# Minibinder design against 5'-nucleotidase

The target is 5'-nucleotidase, with this sequence: MHYQNILFDLDGTLTDPREGITRSIQYALAQLGIDEPDLRQLEHFIGPPLLQCFMSSYDFDEARAWEAVNHYRARFKDVGLYENRVFEGVGELLELLGGQGRTLYIATSKPTVFAAEIARHFDFARHFKVIYGSELDGTRTNKVELIEHLLACEGLDPTRTLMIGDRKHDLIGAHRNGLRAAGVGYGFGSREELMAENPAHYFASLGELREAFAAG

The starting minibinder has this sequence: SEEQKIYKEYLKKMREAMEKFKEAVGKIKSQEAQVEFEMELFDEYMEAKNPEELEEFAEKIEEKVEEYLQ

Co-folded model of the target and the binder:
Amino acid sequence: MHYQNILFDLDGTLTDPREGITRSIQYALAQLGIDEPDLRQLEHFIGPPLLQCFMSSYDFDEARAWEAVNHYRARFKDVGLYENRVFEGVGELLELLGGQGRTLYIATSKPTVFAAEIARHFDFARHFKVIYGSELDGTRTNKVELIEHLLACEGLDPTRTLMIGDRKHDLIGAHRNGLRAAGVGYGFGSREELMAENPAHYFASLGELREAFAAG
Amino acid sequence: SEEQKIYKEYLKKMREAMEKFKEAVGKIKSQEAQVEFEMELFDEYMEAKNPEELEEFAEKIEEKVEEYLQ
Repeated sequence: MHYQNILFDLDGTLTDPREGITRSIQYALAQLGIDEPDLRQLEHFIGPPLLQCFMSSYDFDEARAWEAVNHYRARFKDVGLYENRVFEGVGELLELLGGQGRTLYIATSKPTVFAAEIARHFDFARHFKVIYGSELDGTRTNKVELIEHLLACEGLDPTRTLMIGDRKHDLIGAHRNGLRAAGVGYGFGSREELMAENPAHYFASLGELREAFAAG
Repeated sequence: SEEQKIYKEYLKKMREAMEKFKEAVGKIKSQEAQVEFEMELFDEYMEAKNPEELEEFAEKIEEKVEEYLQ
């Protein structure tokens, strides 16, 4: 693997945020008078920009969608952030990559303030040079814009940089910026969704991802 | 409706406050300090329920950012 720089998505790639995200969405919907008792119906919110998900899934206009986002964040900041877990083997993977002299970044649609707290709380922040997320006003929730910003700020060579993610927007964002991408099958995106974007790599498991980099 | 009008005014003021917030964050040099500033002001933002309180929040941003420029 010739990549000097590795960009990781957070949700569904490093962490399983299902409980925190779906419960906080359920809470937000309840504040707006909408009862959704089956959290599995809310899992499609994991990955894409939150505002857009409210608008498309519930036919909210922008004002009502922001109201939903604000209710979501009220629970997410104090509770949902911590209803999360690191995927088994992530620690070993990050130590391997750092030990190979690679520079690691997080590139997430999640607001930077929440991503940074998650990385601190679950004790994996130290592996990353910088965490790049969105701003609370929705700026850079789009992966194309986020990765463009990251590359400019860090002065990275796109040809030596890999984006690793579990959803199609990770792969789209990478390819639009001249990066190669790896899709991971252990997150929330389907194999079909990821393979449709023609990734340079596909890893069905975190073990496969680690083995690929262990070989050099 | 009257409810829609109220939400549109709230949304306008929210966008204005967020622009000031984003500008203030940009003056802070380290990501760690930016995150600390954002977390501290997030509760103030969430407590602003109407256009007037959002204007008060926007004024607090300018005051608070000075503590992070020292």

All structures here are computer models, and every effect on binding is predicted from them rather than measured.

## The target helix from Ala63 to Lys77

Step 1 edits the binder's Tyr7 to His. Against the target, this variant is predicted to perform better than the parent sequence, meaning the best design so far. Tyr7, on the binder's first helix, lies against the target's Glu67 and hydrogen bonds to it. The smaller His7 touches the target's Ala63 instead. Elsewhere, the binder's Lys22 gains a salt bridge to the target's Glu135, and its Met46 loses contact with the target's Ala74. A compact ring may sit more easily here, though the gain could also come from those distant shifts. His7 is carried forward.

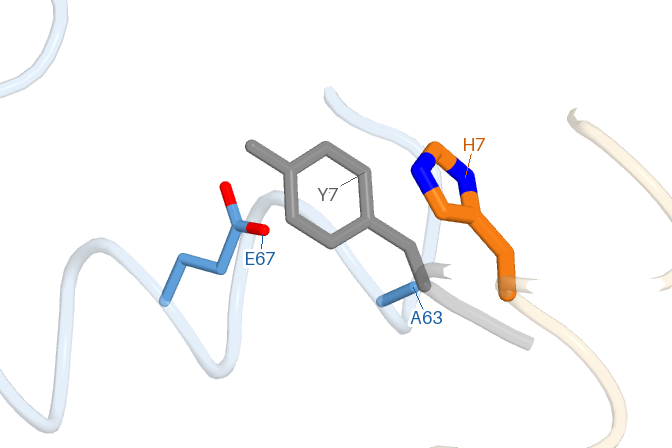
Tyr7 to His beside Ala63 and Glu67, with the old side chain in gray, the new one in orange and the target's residues in blue. Each close-up shows one of several predicted models, with close polar atoms joined by dashes; the description keeps to bonds found in a majority of the models.

Step 2 edits Phe42 to Leu and Met46 to His, both on the binder's second helix. Predicted binding after these edits is better than that of the parent sequence. Phe42 rests against the target's Arg73, Lys77, Phe114 and Leu136, while Leu42 keeps Lys77 and Phe114 and trades the others for Val113. Position 46 shifts from the target's Asn70 to Ala74. On the first helix, Tyr10 gains a hydrogen bond to Asn70, and Leu11 and Met18 gain contact with the target's Trp66. A smaller nonpolar residue at 42 may let both helices settle closer, but neither edit is tested alone. Both are kept.

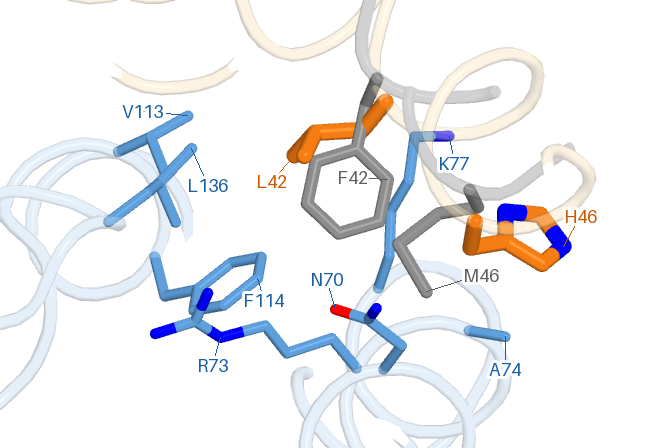
Phe42 to Leu and Met46 to His, with the target's Asn70, Arg73, Ala74, Lys77, Val113, Phe114 and Leu136.

## The Glu135 to Thr139 loop and the surface near Val113

Step 3 edits the binder's Leu11 to Met and Lys22 to Tyr. In complex with the target, the pair is predicted to be about neutral for affinity. Met11 keeps leucine's contact with the target's Trp66 but loses Glu62. Tyr22 still lies against the target's Glu135, but replaces lysine's salt bridge to Asp137 and hydrogen bond to Thr139 with a hydrogen bond to the Leu136 backbone. The binder's Gln31 gains contact with the target's Ile131, while Tyr10 loses its bond to Asn70 and Met18 leaves Trp66 and Leu136. The gains and losses may roughly cancel. The parent stays as it is.

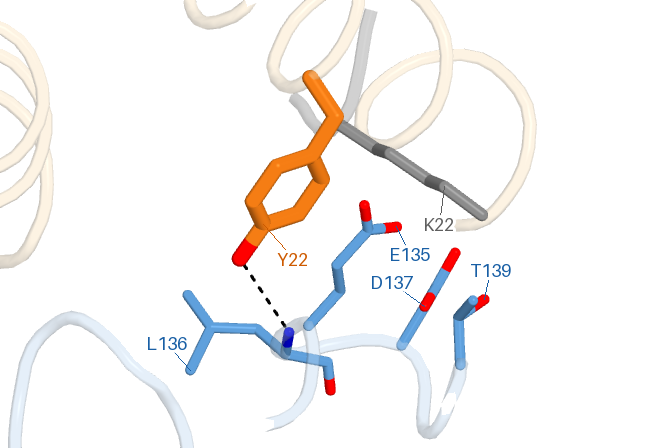
Lys22 to Tyr beside the target's Glu135, Leu136, Asp137 and Thr139.

Step 4 edits the binder's Tyr10 to His and Glu38 to Lys. This variant is predicted to perform far worse than the parent sequence. In the parent, Tyr10 hydrogen bonds to the target's Asn70, and Glu38, on the second helix, lies against the target's Val113. The variant cannot be placed reliably on the target, so its contacts are unknown. Histidine has a shorter reach than tyrosine and lysine reverses the charge at 38, and either could be responsible. Both edits are dropped.

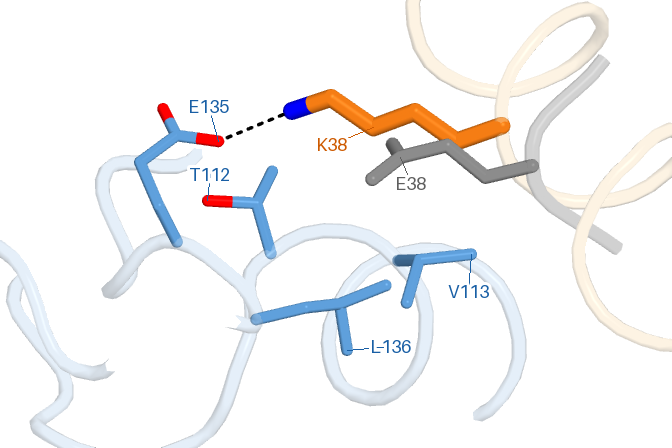
Glu38 to Lys near the target's Thr112, Val113, Glu135 and Leu136.

Step 5 edits the binder's Met14 to Val and Asp43 to Glu. Modelled binding after these edits is far worse than that of the parent sequence. Met14 lies against the target's Trp66, and Asp43 forms a salt bridge with the target's Lys77 close to the like-charged Asp78. No dependable complex emerges for the variant. Valine is shorter than methionine and less suited to a helix, so it may leave Trp66 poorly covered, while glutamate could carry its charge nearer Asp78. The two effects cannot be separated, and neither edit is kept.

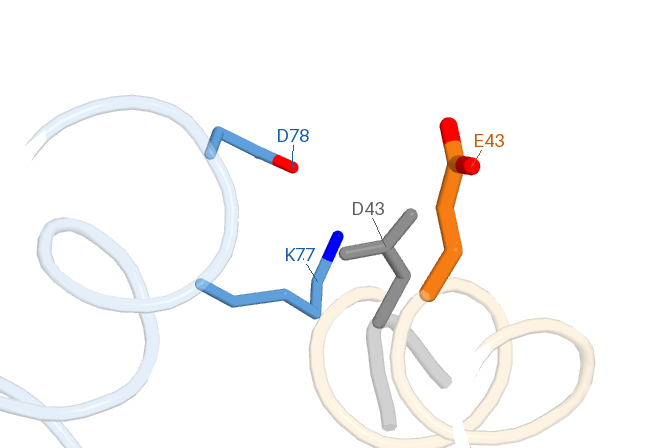
Asp43 to Glu beside the target's Lys77 and Asp78.

Step 6 edits the binder's Glu38 to Asp. This is predicted to be a strongly affinity-reducing change. The parent's contact with the target's Val113 has no counterpart to inspect, because the variant's placement is uncertain. The charge is unchanged, so the loss may reflect aspartate's shorter nonpolar stem or its weaker preference for helices. Length alone is probably not enough, since the long lysine of step 4 also belongs to a much poorer variant, albeit with a second edit. Glu38 stays.

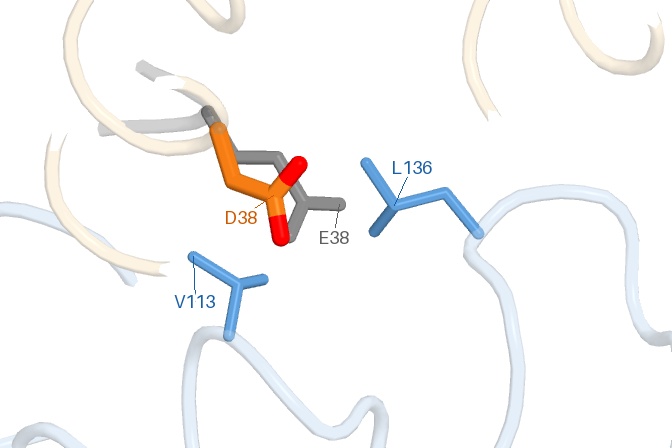
Glu38 to Asp near the target's Val113 and Leu136.

## The strand at Ile131 and the helical faces

Step 7 edits the binder's Gln31 to Ile. Against the target, the variant is expected to perform worse than the parent sequence. Gln31, early in the second helix, hydrogen bonds to the backbone of the target's Ile131. Isoleucine has no polar group for that bond and makes no lasting contact with the target. The binder's Leu11 gains the target's Ala63, but Met18 loses Trp66 and Val35 loses Ala116. The glutamine probably tethers this end of the helix, and it is retained.

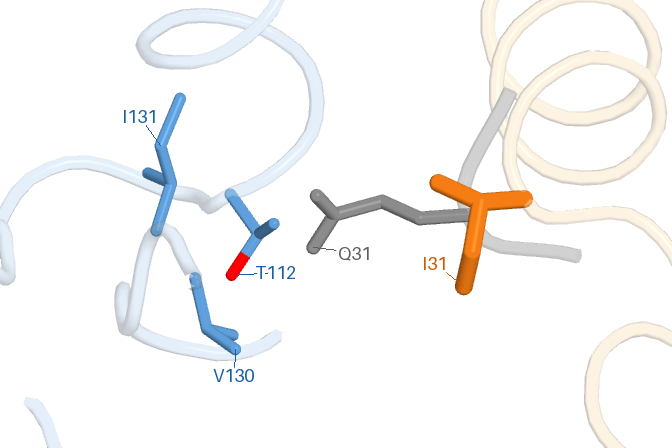
Gln31 to Ile near the target's Thr112, Val130 and Ile131.

Step 8 edits the binder's His7 to Met and His46 to Met. Computed binding after these edits is worse than that of the parent sequence. Met7 touches the target's Ala63 just as histidine does, and Met46 keeps the target's Ala74 and adds Arg73. The binder's Gln31 gains contact with Ile131, while its Met18 loses Trp66. Apart from that last change, the contacts do little to explain the decline. Both histidines stay.

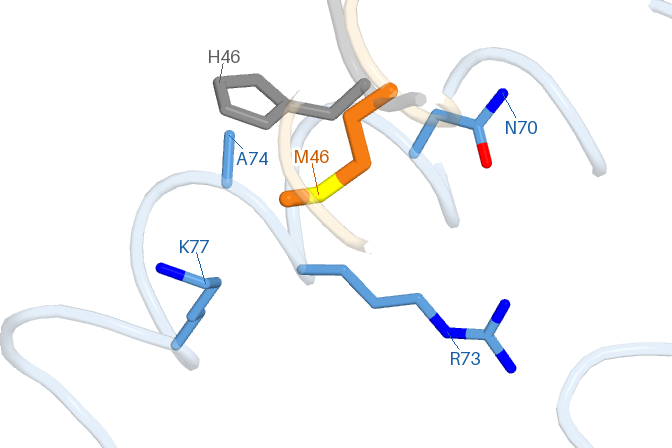
His46 to Met with the target's Asn70, Arg73, Ala74 and Lys77.

Step 9 edits the binder's Val35 to Tyr. In the models, this is a sharply affinity-reducing change. Val35 fits against Val113 and Ala116 on a target helix, whereas the tyrosine variant finds no well-defined position on the target. The likely cause is size, since a large ring where two helices approach closely could force them apart. The edit is discarded.

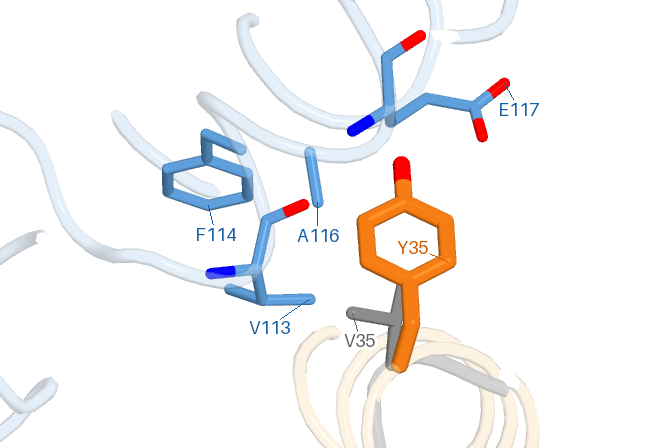
Val35 to Tyr, laid onto the parent's pose, with the target's Val113, Phe114, Ala116 and Glu117.

Step 10 edits the binder's Glu38 to Asp and Met39 to Tyr. This variant is predicted to perform far worse than the parent sequence. In the parent, both residues touch the target's Val113, and Met39 also lies along Lys77. The variant gives no trustworthy bound structure. A rigid ring may fit less well than flexible methionine, but Asp38 alone brings a large loss in step 6, so little can be concluded about Tyr39. Neither edit is carried forward.

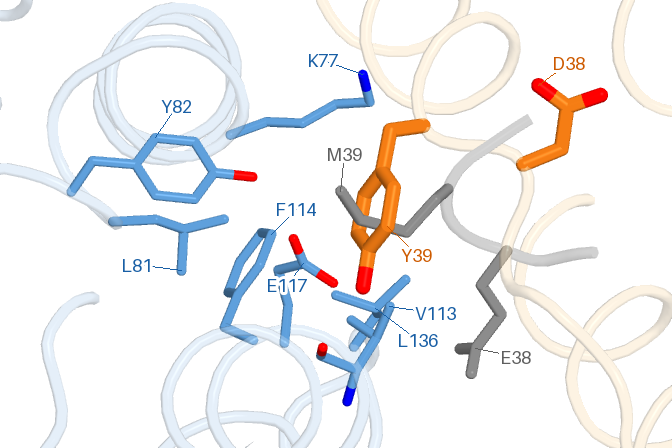
Met39 to Tyr and Glu38 to Asp, laid onto the parent's pose, with the target's Lys77, Leu81, Tyr82, Val113, Phe114, Glu117 and Leu136.

Step 11 edits the binder's Tyr10 to Phe. Predicted binding after this edit is on par with that of the parent sequence. Removing the hydroxyl removes the hydrogen bond to the target's Asn70, and Phe10 has no consistent contact with the target. That bond therefore seems to contribute little, and its loss is an unlikely explanation for step 4. The parent keeps Tyr10.

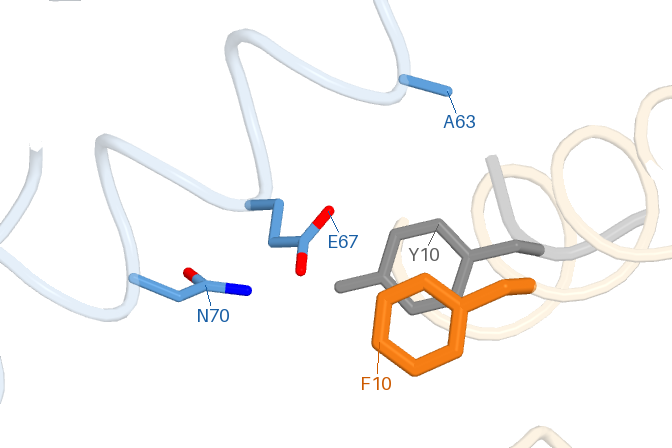
Tyr10 to Phe near the target's Ala63, Glu67 and Asn70.

Step 12 edits the binder's Met39 to Asp and Tyr45 to His. Together they are predicted to reduce affinity greatly. Met39 covers the target's Val113 and touches Lys77, while Tyr45 lies against the target's Asn70 and hydrogen bonds to it. The variant's binding position is unresolved. Aspartate would put a short, charged group against nonpolar surface, and histidine may fall short of Asn70, but the share of each is unknown. Both edits are dropped.

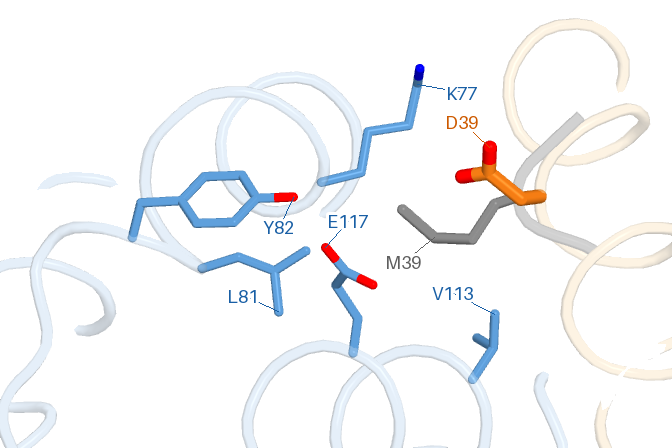
Met39 to Asp with the target's Lys77, Leu81, Tyr82, Val113 and Glu117.

## The surface around Leu136 and Asp137

Step 13 edits the binder's Lys22 to Arg. Against the target, this variant is predicted to perform better than the parent sequence. Arg22 keeps lysine's contact with the target's Glu135, its salt bridge to Asp137 and its hydrogen bond to Thr139, and now also lies closely against Asp137 and Thr139. Its broad, flat charged group probably covers this acidic loop more fully. Farther away, the binder's His7 moves from Ala63 to a hydrogen bond with the target's Glu67, Leu11 moves from Glu62 to Ala63, and Tyr10 loses its bond to Asn70. Arg22 joins the parent.

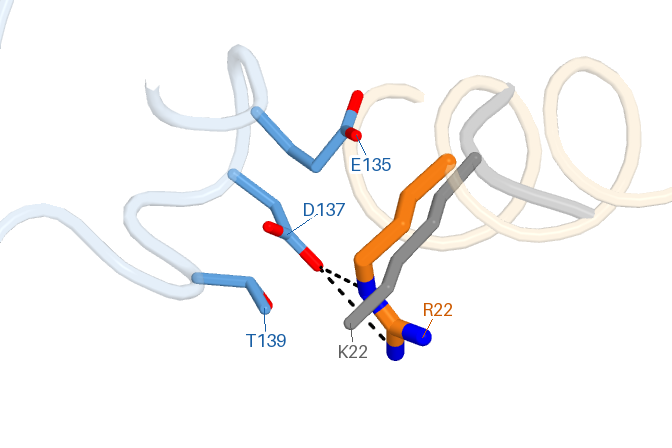
Lys22 to Arg beside the target's Glu135, Asp137 and Thr139.

Step 14 edits the binder's Leu42 to Glu. Modelled binding after this edit is far worse than that of the parent sequence. Leu42 now sits among the target's Lys77, Phe114 and Leu136, and the glutamate variant yields no reliable complex. Lys77 might offer a salt bridge, but burying a charge beside Phe114 and Leu136 probably costs more than that could repay. This site accommodates both phenylalanine and leucine, which suggests it needs a nonpolar residue. Leu42 stays.

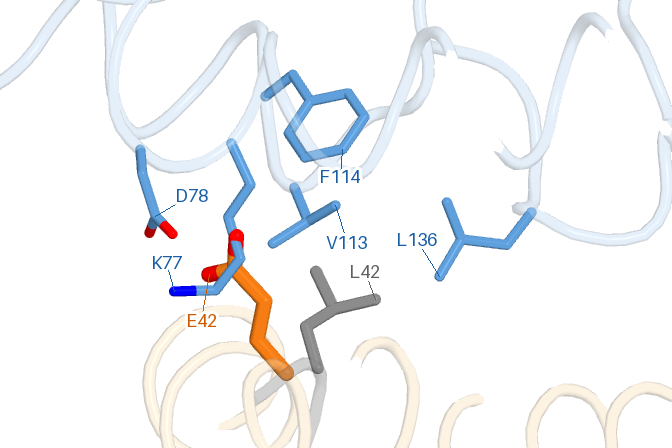
Leu42 to Glu, laid onto the parent's pose, with the target's Lys77, Asp78, Val113, Phe114 and Leu136.

Step 15 edits the binder's Met18 to Leu and Val35 to Thr. In complex with the target, the pair is predicted to enhance affinity. Leu18 keeps methionine's contacts with the target's Leu136 and Asp137 and adds Trp66, linking the loop to the helix. Thr35, close to valine in shape, keeps the target's Ala116 but loses Val113. The binder's Met14 also gains contact with Asn70. Fuller nonpolar coverage near Trp66 is a plausible explanation, though neither edit is isolated. Both are kept.

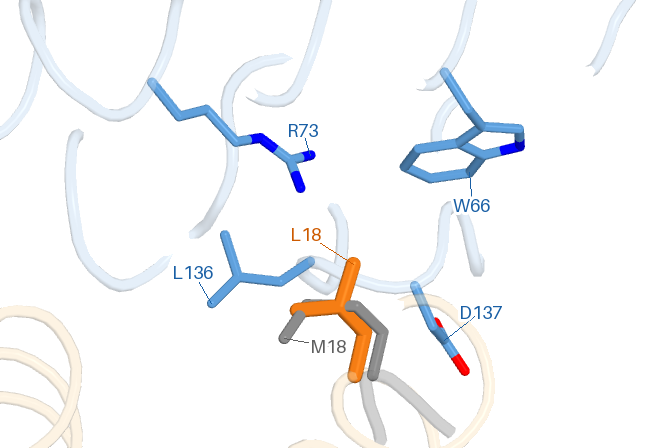
Met18 to Leu with the target's Trp66, Arg73, Leu136 and Asp137.

## What this target wants from a binder

The best design overall is the product of step 15, carrying His7, Leu18, Arg22, Thr35, Leu42 and His46. It is predicted to bind far better than the starting design, and its interface is modelled with confidence.

Its sequence is: SEEQKIHKEYLKKMREALEKFREAVGKIKSQEAQTEFEMELLDEYHEAKNPEELEEFAEKIEEKVEEYLQ

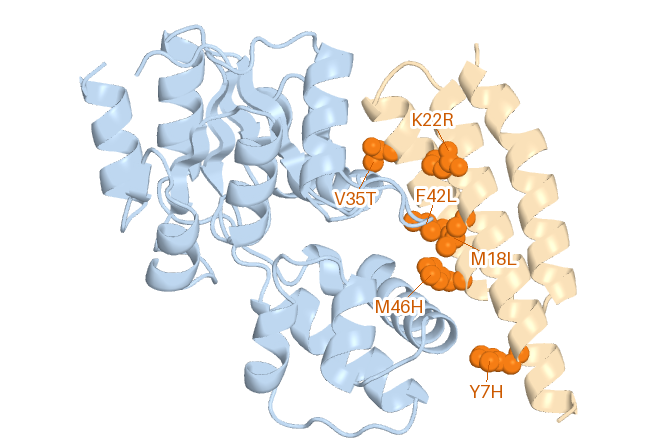
The whole final complex, with the target in pale blue, the binder in pale orange and side chains that differ from the start as orange spheres.

The predictions favor a nonpolar center. The binder's Met14 and Leu18 cover the target's Trp66, Leu18 and Phe21 meet Leu136, Met39 covers Val113, and Leu42 fills the site beside Phe114 and Leu136. Binder position 35 appears to need a small residue, such as valine or threonine, against Ala116.

Around that center, the models favor polar side chains that reach a particular partner. Single edits support the binder's Arg22 at the target's acidic loop, Gln31 at the Ile131 backbone, His7 near Ala63 and Glu67, and Glu38 against Val113. The binder's Arg15 and Asp43 form salt bridges with the target's Glu62 and Lys77, Tyr45 bonds to Asn70, and His46 touches Arg73 and Ala74, though none of these is tested alone. The hydroxyl of the binder's Tyr10 appears dispensable.

The predictions argue most clearly against a negative charge at binder position 42, a bulky ring at 35, shortening Glu38 to aspartate and replacing Gln31 with a nonpolar residue. Val14, His10, Lys38, Asp39, Tyr39, Glu43 and His45 also call for caution, but each appears only alongside another edit, so its own predicted cost is unknown.